# Reading an antibody interface with a DUF4160 protein

How can antibody loops grip a surface that mixes oily side chains with charges of both signs? The site on this target, a DUF4160 domain-containing protein from Pseudomonadota, includes aromatic strand residues, acidic loops and a helix that carries an arginine among nonpolar neighbors. Covering nonpolar surface usually helps binding, but covering a charge costs its hydration, which a well-placed partner must repay.

Target sequence: MSPVVFRHRGYRFLFYANEGTPREPPHIHVIKDHIDAKFWLWPDVSLAYNDGFDARIVRKLIPIIEAQRGTIERAWNDFFGEAD

Starting antibody Fv: VH: EVQLQQSGTVLARPGASVKMSCEASGYTFTDDRMHWLKKRPGQGLEWIGTINPAKGKTSYNQRFKGKAKLTAVTSTSTAYMELSSLTNEDSAVYYCTRQPTLTPPGNAFAYWGQGTTLTVSS VL: DIQMTQTTSSLSASLGDRVTISCRASQDILKVLTWYQQKPDGTVKLLIYYASNLYSGVPSRFSGSGSGTDYSLTISNLEQEDVANYFCQQMLVLPFTFGGGTKLEIK

Predicted complex (target, then binder):
């Protein structure tokens, strides 16, 4: 089961449980309407891939992720930190 | 070390089809997306499309829909591109390239194959 | 599609020079811009990702900058091994698109 970290305007921001073994760097997936995008959190928020959002949407998503970086990192550490 | 080994030079006639390969080693093939690029002399690179080997999901540049078909065989860690209905405009060097998605940089083509040259002539 | 433009197709410079190669996008690409080096033997190497991040193993004389639609690659203390074609790429949205390249030569 994939934990949803937060929601914004119909977008779900979540982790996939299987991406902690082996441990990946902190990131977040953004899902809407079967479209998936993945963003790394370090050193800056950066796009890992975008499976179909247009540029306008990605432009809006990046500041949202940046604003929530602390929340995402805390959720990441809580979910993956000791889950071997 | 990561390596992408592409198949050899192809000579083909107009109207034929060709299938070229890109064999990956040094990483878990199903973890990353594989992309294909076209380079003609005097022109910039064109992105053809991508495949996620884990699920076989593909996305294509609209300009190559119907021209290119991307597949992957996970048991041999090999990606394939088939080009159909060849014309002289398909004569180019074709690259496979790996986009790492599990570690930064993420949004970059970090590893490239050596290229496959296709020449279409009558 | 987002068009990427490198208006300088070739550049000639001397050893030890500082050179700057420009890349412009047809719309804001949010720093999702990558720089590559293609050597004369055809080998392609990643130099810079996300506009300014130096890829592992790339000499520190390479640097990247820019935002919005305007981006630059700078090579300081030019060396003979830097003779190559340099091209940019946006990776914000599909289809990914590339600049036409800038060939760097040593005079």
């Amino acid at each position: 089961m994939s934990p949803v970290v937060f929601r914004h305007r119909g977008y779900r921001f979540l982790f996939y449980a299987n991406e902690g073994t082996p441990r990946e760097p902190p990131h977040i997936h953004v899902i809407k309407d079967h479209i998936d995008a993945k963003f790394w959190l370090w050193p800056d928020v950066s796009l890992a891939y975008n499976d179909g959002f247009d540029a306008r949407i990605v432009r809006k998503l990046i500041p949202i992720i940046e604003a929530q970086r602390g929340t995402i990192e805390r959720a990441w550490n809580d979910f993956f930190g000791e889950a071997d | 070390e990561v390596q992408l080994q592409q198949s050899g030079t192809v000579l083909a006639r107009p109207g034929a089809s060709v299938k070229m390969s890109c064999e990956a080693s040094g990483y878990t093939f199903t973890d990353d997306r594989m992309h294909w690029l076209k380079k003609r002399p005097g022109q910039g690179l064109e992105w053809i499309g991508t495949i996620n080997p884990a699920k076989g999901k593909t996305s294509y540049n609209q300009r190559f829909k119907g021209k290119a078909k991307l597949t992957a065989v996970t048991s041999t860690s090999t990606a394939y591109m088939e080009l159909s209905s060849l014309t002289n405009e398909d004569s180019a060097v074709y690259y496979c390239t790996r986009q790492p998605t599990l570690t930064p940089p993420g949004n970059a083509f970090a590893y490239w194959g050596q290229g496959t040259t296709l020449t279409v002539s009558s | 599609d987002i068009q990427m433009t490198q208006t300088t197709s070739s550049l000639s410079a001397s050893l030890g020079d500082r050179v700057t190669i420009s890349c412009r996008a047809s719309q804001d690409i949010l720093k999702v811009l990558t720089w590559y080096q293609q050597k004369p033997d055809g080998t392609v190497k990643l130099l810079i990702y996300y506009a300014s991040n130096l890829y592992s193993g790339v000499p520190s004389r390479f640097s990247g900058s820019g935002s919005g639609t305007d981006y630059s690659l700078t090579i300081s203390n030019l060396e003979q091994e830097d003779v190559a074609n340099y091209f940019c790429q946006q990776m914000l949205v599909l289809p990914f698109t590339f600049g036409g390249g800038t060939k760097l030569e040593i005079k």

Binder residues carry the prefix HC (heavy chain) or LC (light chain), and residues without a prefix belong to the target. Numbering is sequential along each chain. Nothing here comes from a binding experiment: every structure and effect is a prediction.

In the starting model, CDR-H3 covers the strands and a nearby loop. HC T101 hydrogen-bonds to K38 through the backbone and lies against Y49, HC L102 meets E24, HC P104 rests on P25 and W40, and HC N107 on L47. From CDR-H1, HC R33 contacts Y49 and forms a salt bridge with D51. The light chain takes the helix, with LC L30, LC L92 and LC V93 spread over D54, A55, V58 and R59, and LC D28 paired with R59. LC Y50 sits against S46.

Each variant is built on and compared with the reference, the best design up to that point.

## HC K57Y/N107Q

With HC K57Y/N107Q, the binder likely ranks below the reference. HC K57, in CDR-H2, only grazes H34, while HC N107 lies against L47. The variant yields no reliable bound structure, so its contacts cannot be read. Glutamine keeps the amide but adds a methylene, which may be awkward against the strand, and tyrosine trades a flexible cation for a ring. Either could be responsible.

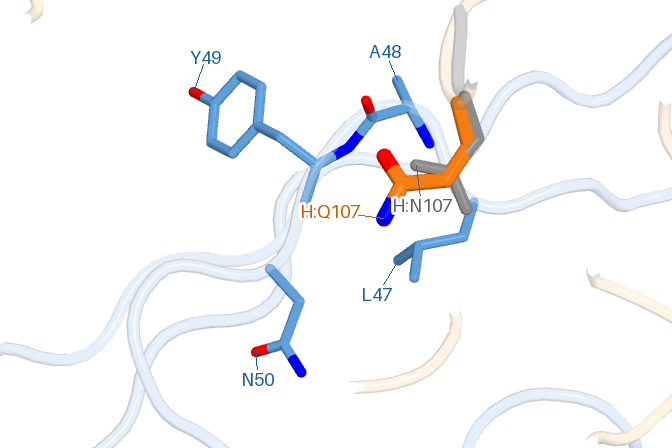
HC N107Q, overlaid on the reference pose near L47, A48, Y49 and N50, with the old side chain gray, the new one orange and target residues blue. Throughout, dashed lines are the polar contacts of just the one model drawn; a bond that most other predictions lack is treated as absent in the text.

## HC T103L

HC T103L is classified as neutral for predicted affinity. The threonine, in CDR-H3, brushes P25 and W40, and leucine settles against P25. A nonpolar side chain suits a proline ring, but the added contact seems too peripheral to matter. HC T103 stays.

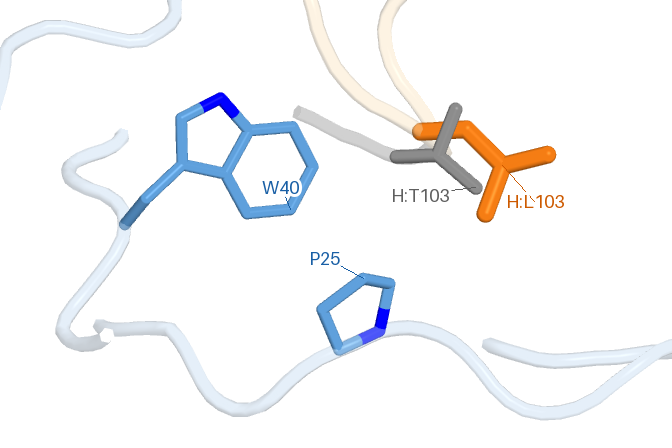
HC T103L beside P25 and W40.

## HC P104A

For HC P104A, the model finds essentially no effect on binding. Proline covers P25 and W40, whereas alanine scarcely reaches W40. Elsewhere, a salt bridge forms between HC K57 and D51, and the one between LC D28 and R59 disappears. These changes may offset each other, or the proline may contribute less than its snug fit suggests. The reference keeps HC P104.

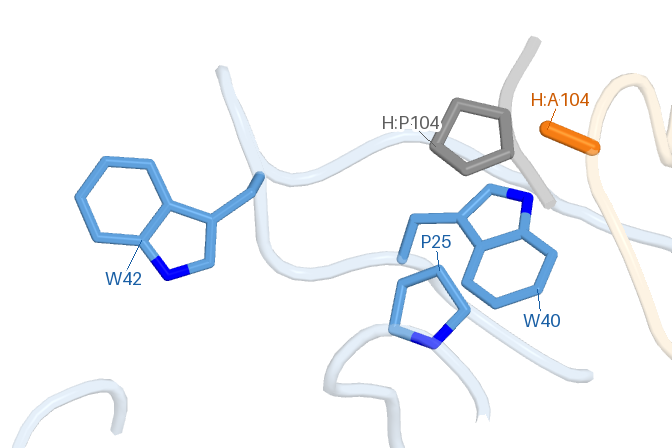
HC P104A near P25, W40 and W42.

## LC L92V

The LC L92V variant is predicted to bind worse than the reference. LC L92, in CDR-L3, combines a backbone hydrogen bond to N50 with packing on A55 and V58. With valine, the complex cannot be placed with confidence. Valine is shorter and branches next to the backbone, so this site probably needs leucine's particular shape as well as its hydrophobicity. The leucine is retained.

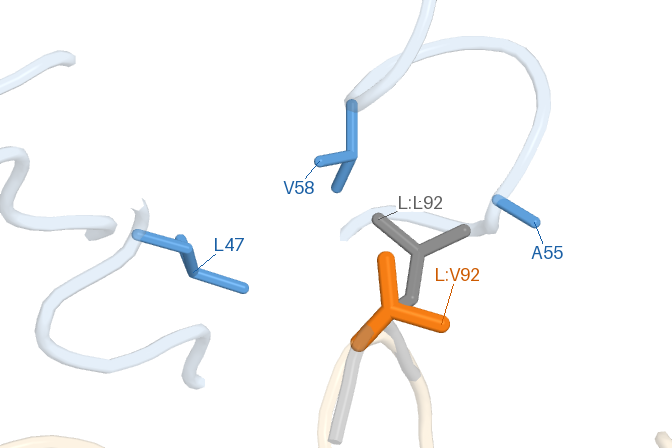
LC L92V near L47, A55 and V58.

## LC N53R

For binding to the target, LC N53R is expected to be beneficial. The asparagine, in CDR-L2, makes no lasting contact. Arginine reaches far enough to lie against P43 and donate a hydrogen bond to S46, so the gain plausibly comes from putting an idle position to work. Although the acidic D44 is nearby, no salt bridge appears. This variant becomes the reference.

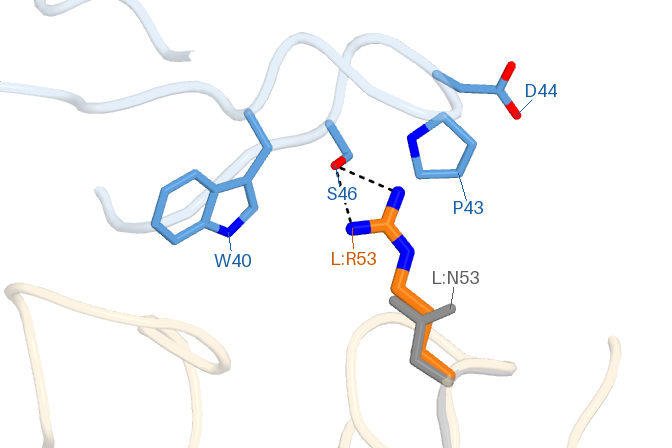
LC N53R near W40, P43, D44 and S46, with the earlier binder overlaid on the new pose.

## HC P104V and LC V93Y

With HC P104V and LC V93Y, the binder likely ranks far below the reference. HC P104 rests on P25 and W40, and LC V93 on D54 and A55 at the start of the helix. No dependable pose emerges for the variant. Since alanine is tolerated at HC 104, suspicion falls on crowding by the tyrosine, but a branched valine could disturb CDR-H3 in ways that alanine does not. Neither substitution is kept.

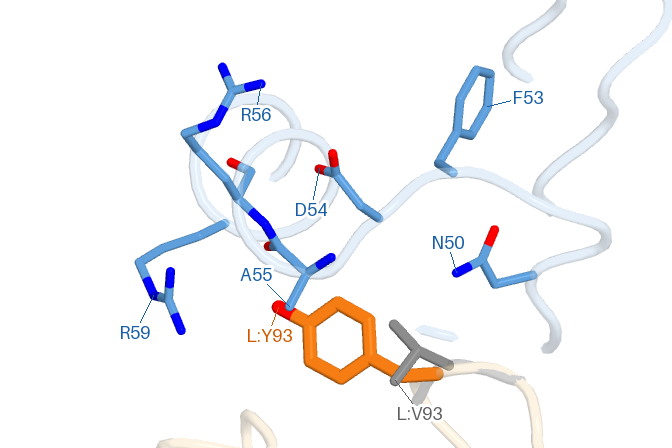
LC V93Y, overlaid on the reference pose near N50, D54, A55 and R59.

## LC L30P/R53S

LC L30P/R53S is classified as reducing predicted affinity. In CDR-L1, leucine covers V58 and R59, while proline shifts to R59 and I62. Serine at LC 53 gives up both P43 and S46. New contacts between HC N107 and L47 and between LC D28 and R59 do not rescue the variant. The loss at LC 53 is a plausible cause, given the earlier result with arginine, although proline may also constrain its loop. The reference is unchanged.

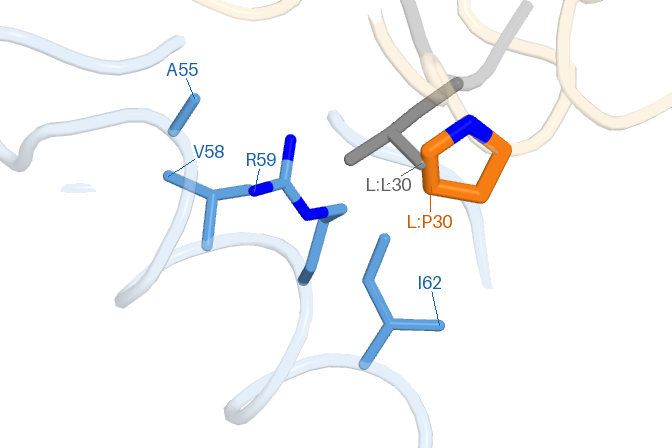
LC L30P beside A55, V58, R59 and I62.

## HC G106R

HC G106R is computed to be strongly unfavorable. The glycine, in CDR-H3, makes only a glancing contact with A48, and the arginine variant has no trustworthy bound pose. Glycine fits tight spaces and adopts backbone angles that other residues resist, and either property could matter here. A residue with little contact is not necessarily free to change. HC G106 stays.

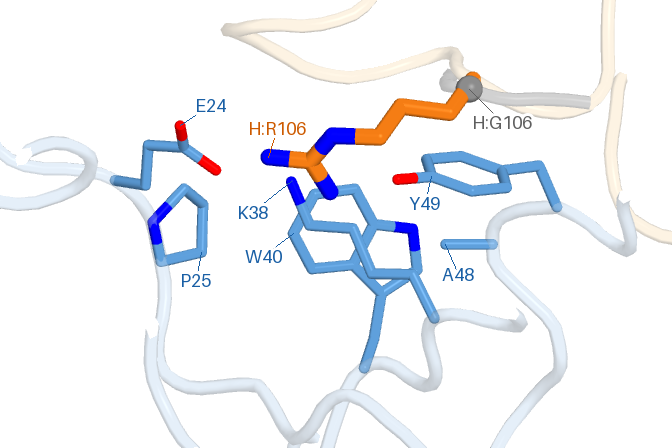
HC G106R, overlaid on the reference pose near E24, K38, W40, A48 and Y49.

## HC L102K

The HC L102K variant is predicted to bind better than the reference. In the current model, leucine sits loosely among E19, E24 and K38, a charged neighborhood with little to offer a hydrocarbon. Lysine lays its chain against E24 and forms a salt bridge with it. Charge complementarity is the likely benefit, and HC K102 enters the reference.

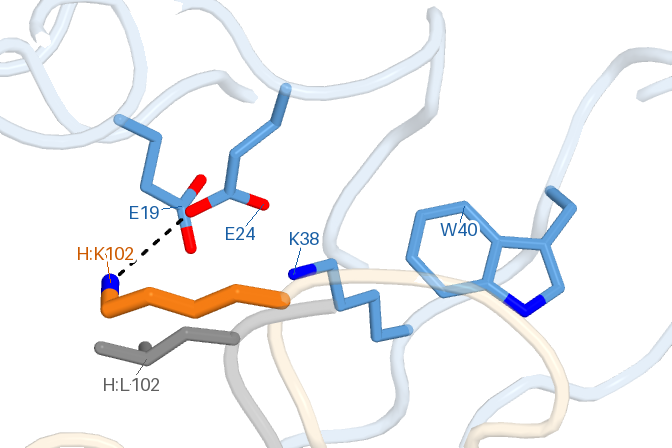
HC L102K among E19, E24, K38 and W40.

## HC K102R and LC D28F

For modelled binding, HC K102R with LC D28F is neutral. Arginine preserves the packing and salt bridge with E24 and adds a hydrogen bond to the backbone of N18. Phenylalanine loses the aspartate's salt bridge with R59 and hardly meets that residue. A gain and a loss may cancel, or both may be small. Neither substitution is carried forward.

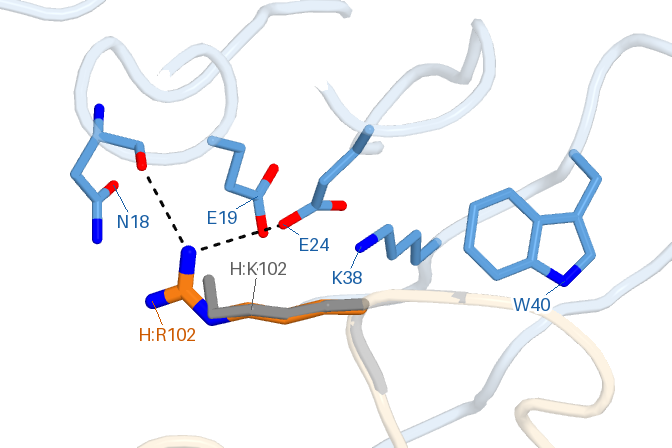
HC K102R near N18, E19, E24 and K38.

## LC L30S/L94Y

With LC L30S/L94Y, the binder likely ranks above the reference. Serine surrenders the leucine's packing on V58 and R59, barely reaching R59 and I62. In CDR-L3, where LC L94 has no stable contact, tyrosine lies against D51 and hydrogen-bonds to it.

The surroundings also adjust. HC K57 pairs with D51, while R59 exchanges its salt bridge with LC D28 for hydrogen bonds to that residue's backbone and to LC Q27. HC P105 loses a backbone hydrogen bond to W40, and HC N107 leaves A48. The tyrosine offers an attractive explanation, but this pair cannot separate the two effects. Both substitutions join the reference.

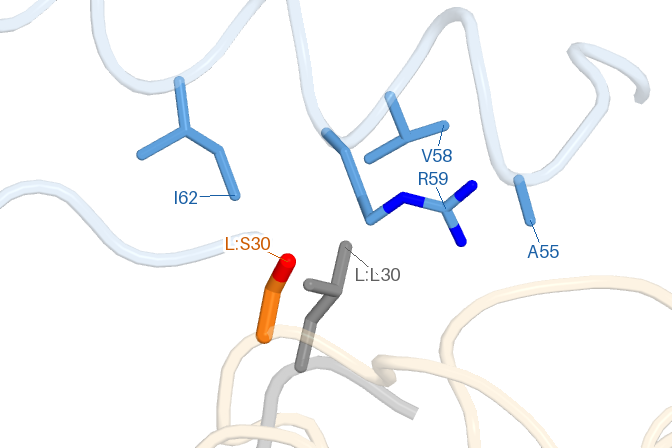
LC L30S beside A55, V58, R59 and I62.

## LC V32I/L92Y

LC V32I/L92Y is classified as sharply reducing predicted affinity. Isoleucine, in CDR-L1, rests on L47 just as valine does. Tyrosine keeps the leucine's contacts with N50, A55 and V58 and adds a hydrogen bond to the backbone of R59. However, LC D28 loses its hold on R59, and HC K57 its salt bridge with D51.

The local contacts alone do not explain so large a drop. Two enlarged side chains may push neighboring loops out of position. Both substitutions are discarded.

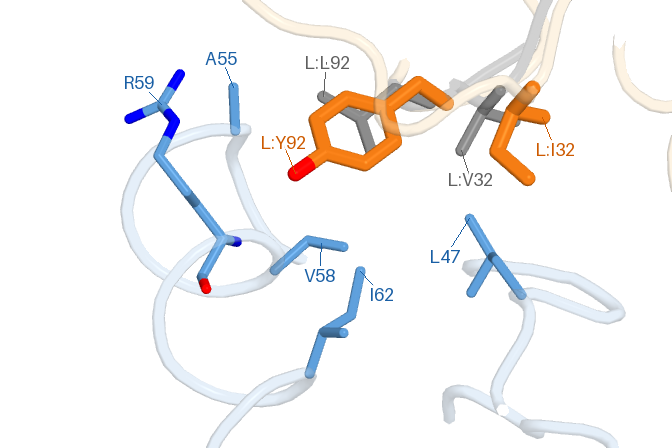
LC V32I/L92Y near L47, A55, V58, R59 and I62.

## LC V32D/R53Y

LC V32D/R53Y is computed to be favorable. Aspartate largely withdraws from L47. Tyrosine at LC 53 gives up arginine's hydrogen bond to S46, but covers both P43 and D44 and hydrogen-bonds to D44 and its backbone. Meanwhile, D51 loses its salt bridge with HC K57 and its hydrogen bond with LC Y94.

A ring with a hydroxyl suits a loop that presents proline beside aspartate, so tyrosine may well drive the gain. The contribution of LC D32 is not isolated. The pair is carried forward.

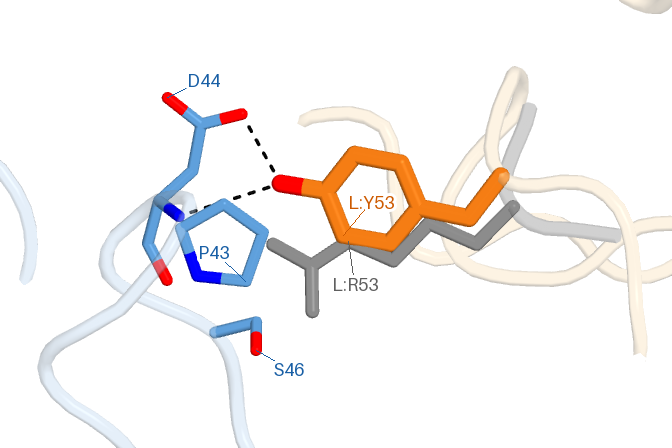
LC R53Y beside P43, D44 and S46.

## LC Y94L

The LC Y94L variant is predicted to bind worse than the reference. Here the tyrosine only skims N50 and D51, and leucine makes no persistent contact, although HC N107 regains A48. This reversion isolates a benefit of tyrosine that its faint contacts do not fully explain. LC Y94 stays.

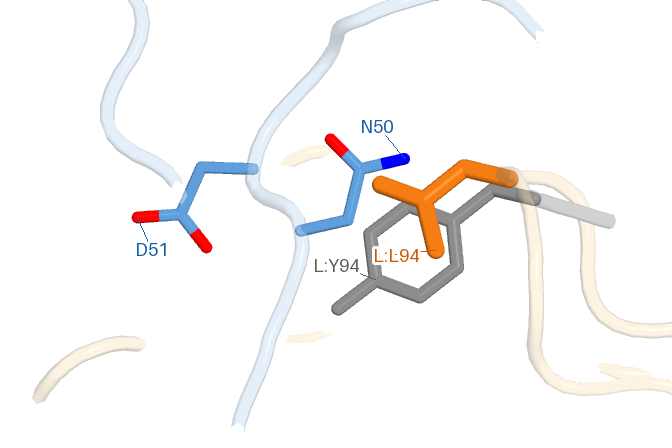
LC Y94L near N50 and D51.

## HC K102L

For binding to the target, HC K102L is expected to be detrimental. Leucine still lies against E24 but cannot form the salt bridge. Because packing survives while the charge pair disappears, the comparison supports charge as the useful feature. HC K102 is retained.

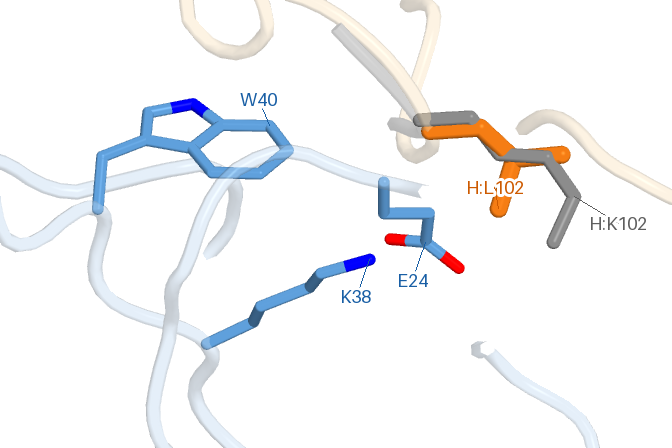
HC K102L near E24, K38 and W40.

## The resulting design

The best design overall is the reference established by LC V32D/R53Y. Relative to the start, it carries HC L102K and LC L30S/V32D/N53Y/L94Y. Its predicted binding is far better, and its interface is modelled with confidence.

Final Fv: VH: EVQLQQSGTVLARPGASVKMSCEASGYTFTDDRMHWLKKRPGQGLEWIGTINPAKGKTSYNQRFKGKAKLTAVTSTSTAYMELSSLTNEDSAVYYCTRQPTKTPPGNAFAYWGQGTTLTVSS VL: DIQMTQTTSSLSASLGDRVTISCRASQDISKDLTWYQQKPDGTVKLLIYYASYLYSGVPSRFSGSGSGTDYSLTISNLEQEDVANYFCQQMLVYPFTFGGGTKLEIK

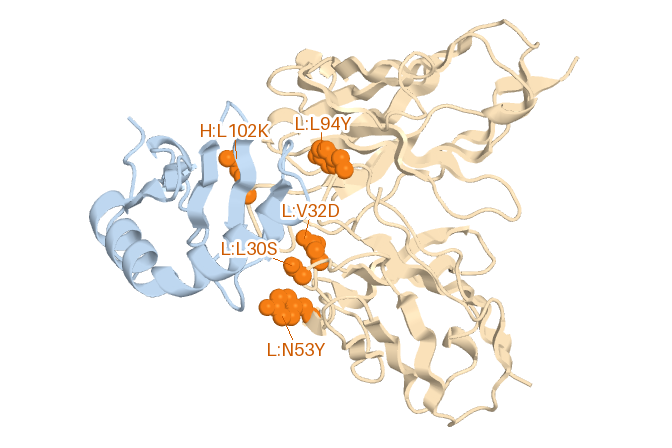
The final complex, with the target pale blue, the binder pale orange and side chains that differ from the start as orange spheres.

## What this target wants from a binder

The predictions favor a central grip on the strands and helix. HC R33 and HC T101 hold Y49, with polar links to D51 and K38, respectively. HC Q99 and LC Y50 hydrogen-bond to the backbones of A48 and V45, while HC P104 and HC N107 cover P25, W40 and L47. LC L92 and LC V93 fit against the helix, and LC Q27 and LC D28 engage R59. Several of these contacts are never tested by substitution.

Around that center, the models prefer a cation at HC 102 facing E24, tyrosine at LC 94 near D51, and a side chain at LC 53 that can reach the P43 loop and hydrogen-bond, with tyrosine in the best design. Extra nonpolar contact at HC 103 brings no predicted gain, and LC 30 and LC 32 accept small polar residues in the combinations tried.

The predictions argue against arginine in place of HC G106, valine in place of LC L92, and leucine at HC 102 or LC 94. Tyrosine at LC 92 or LC 93 and glutamine at HC 107 also call for caution, though each is tested only alongside another substitution. Overall, they favor preserving the shape of the central loops while giving the target's acidic edges charged or hydrogen-bonding partners.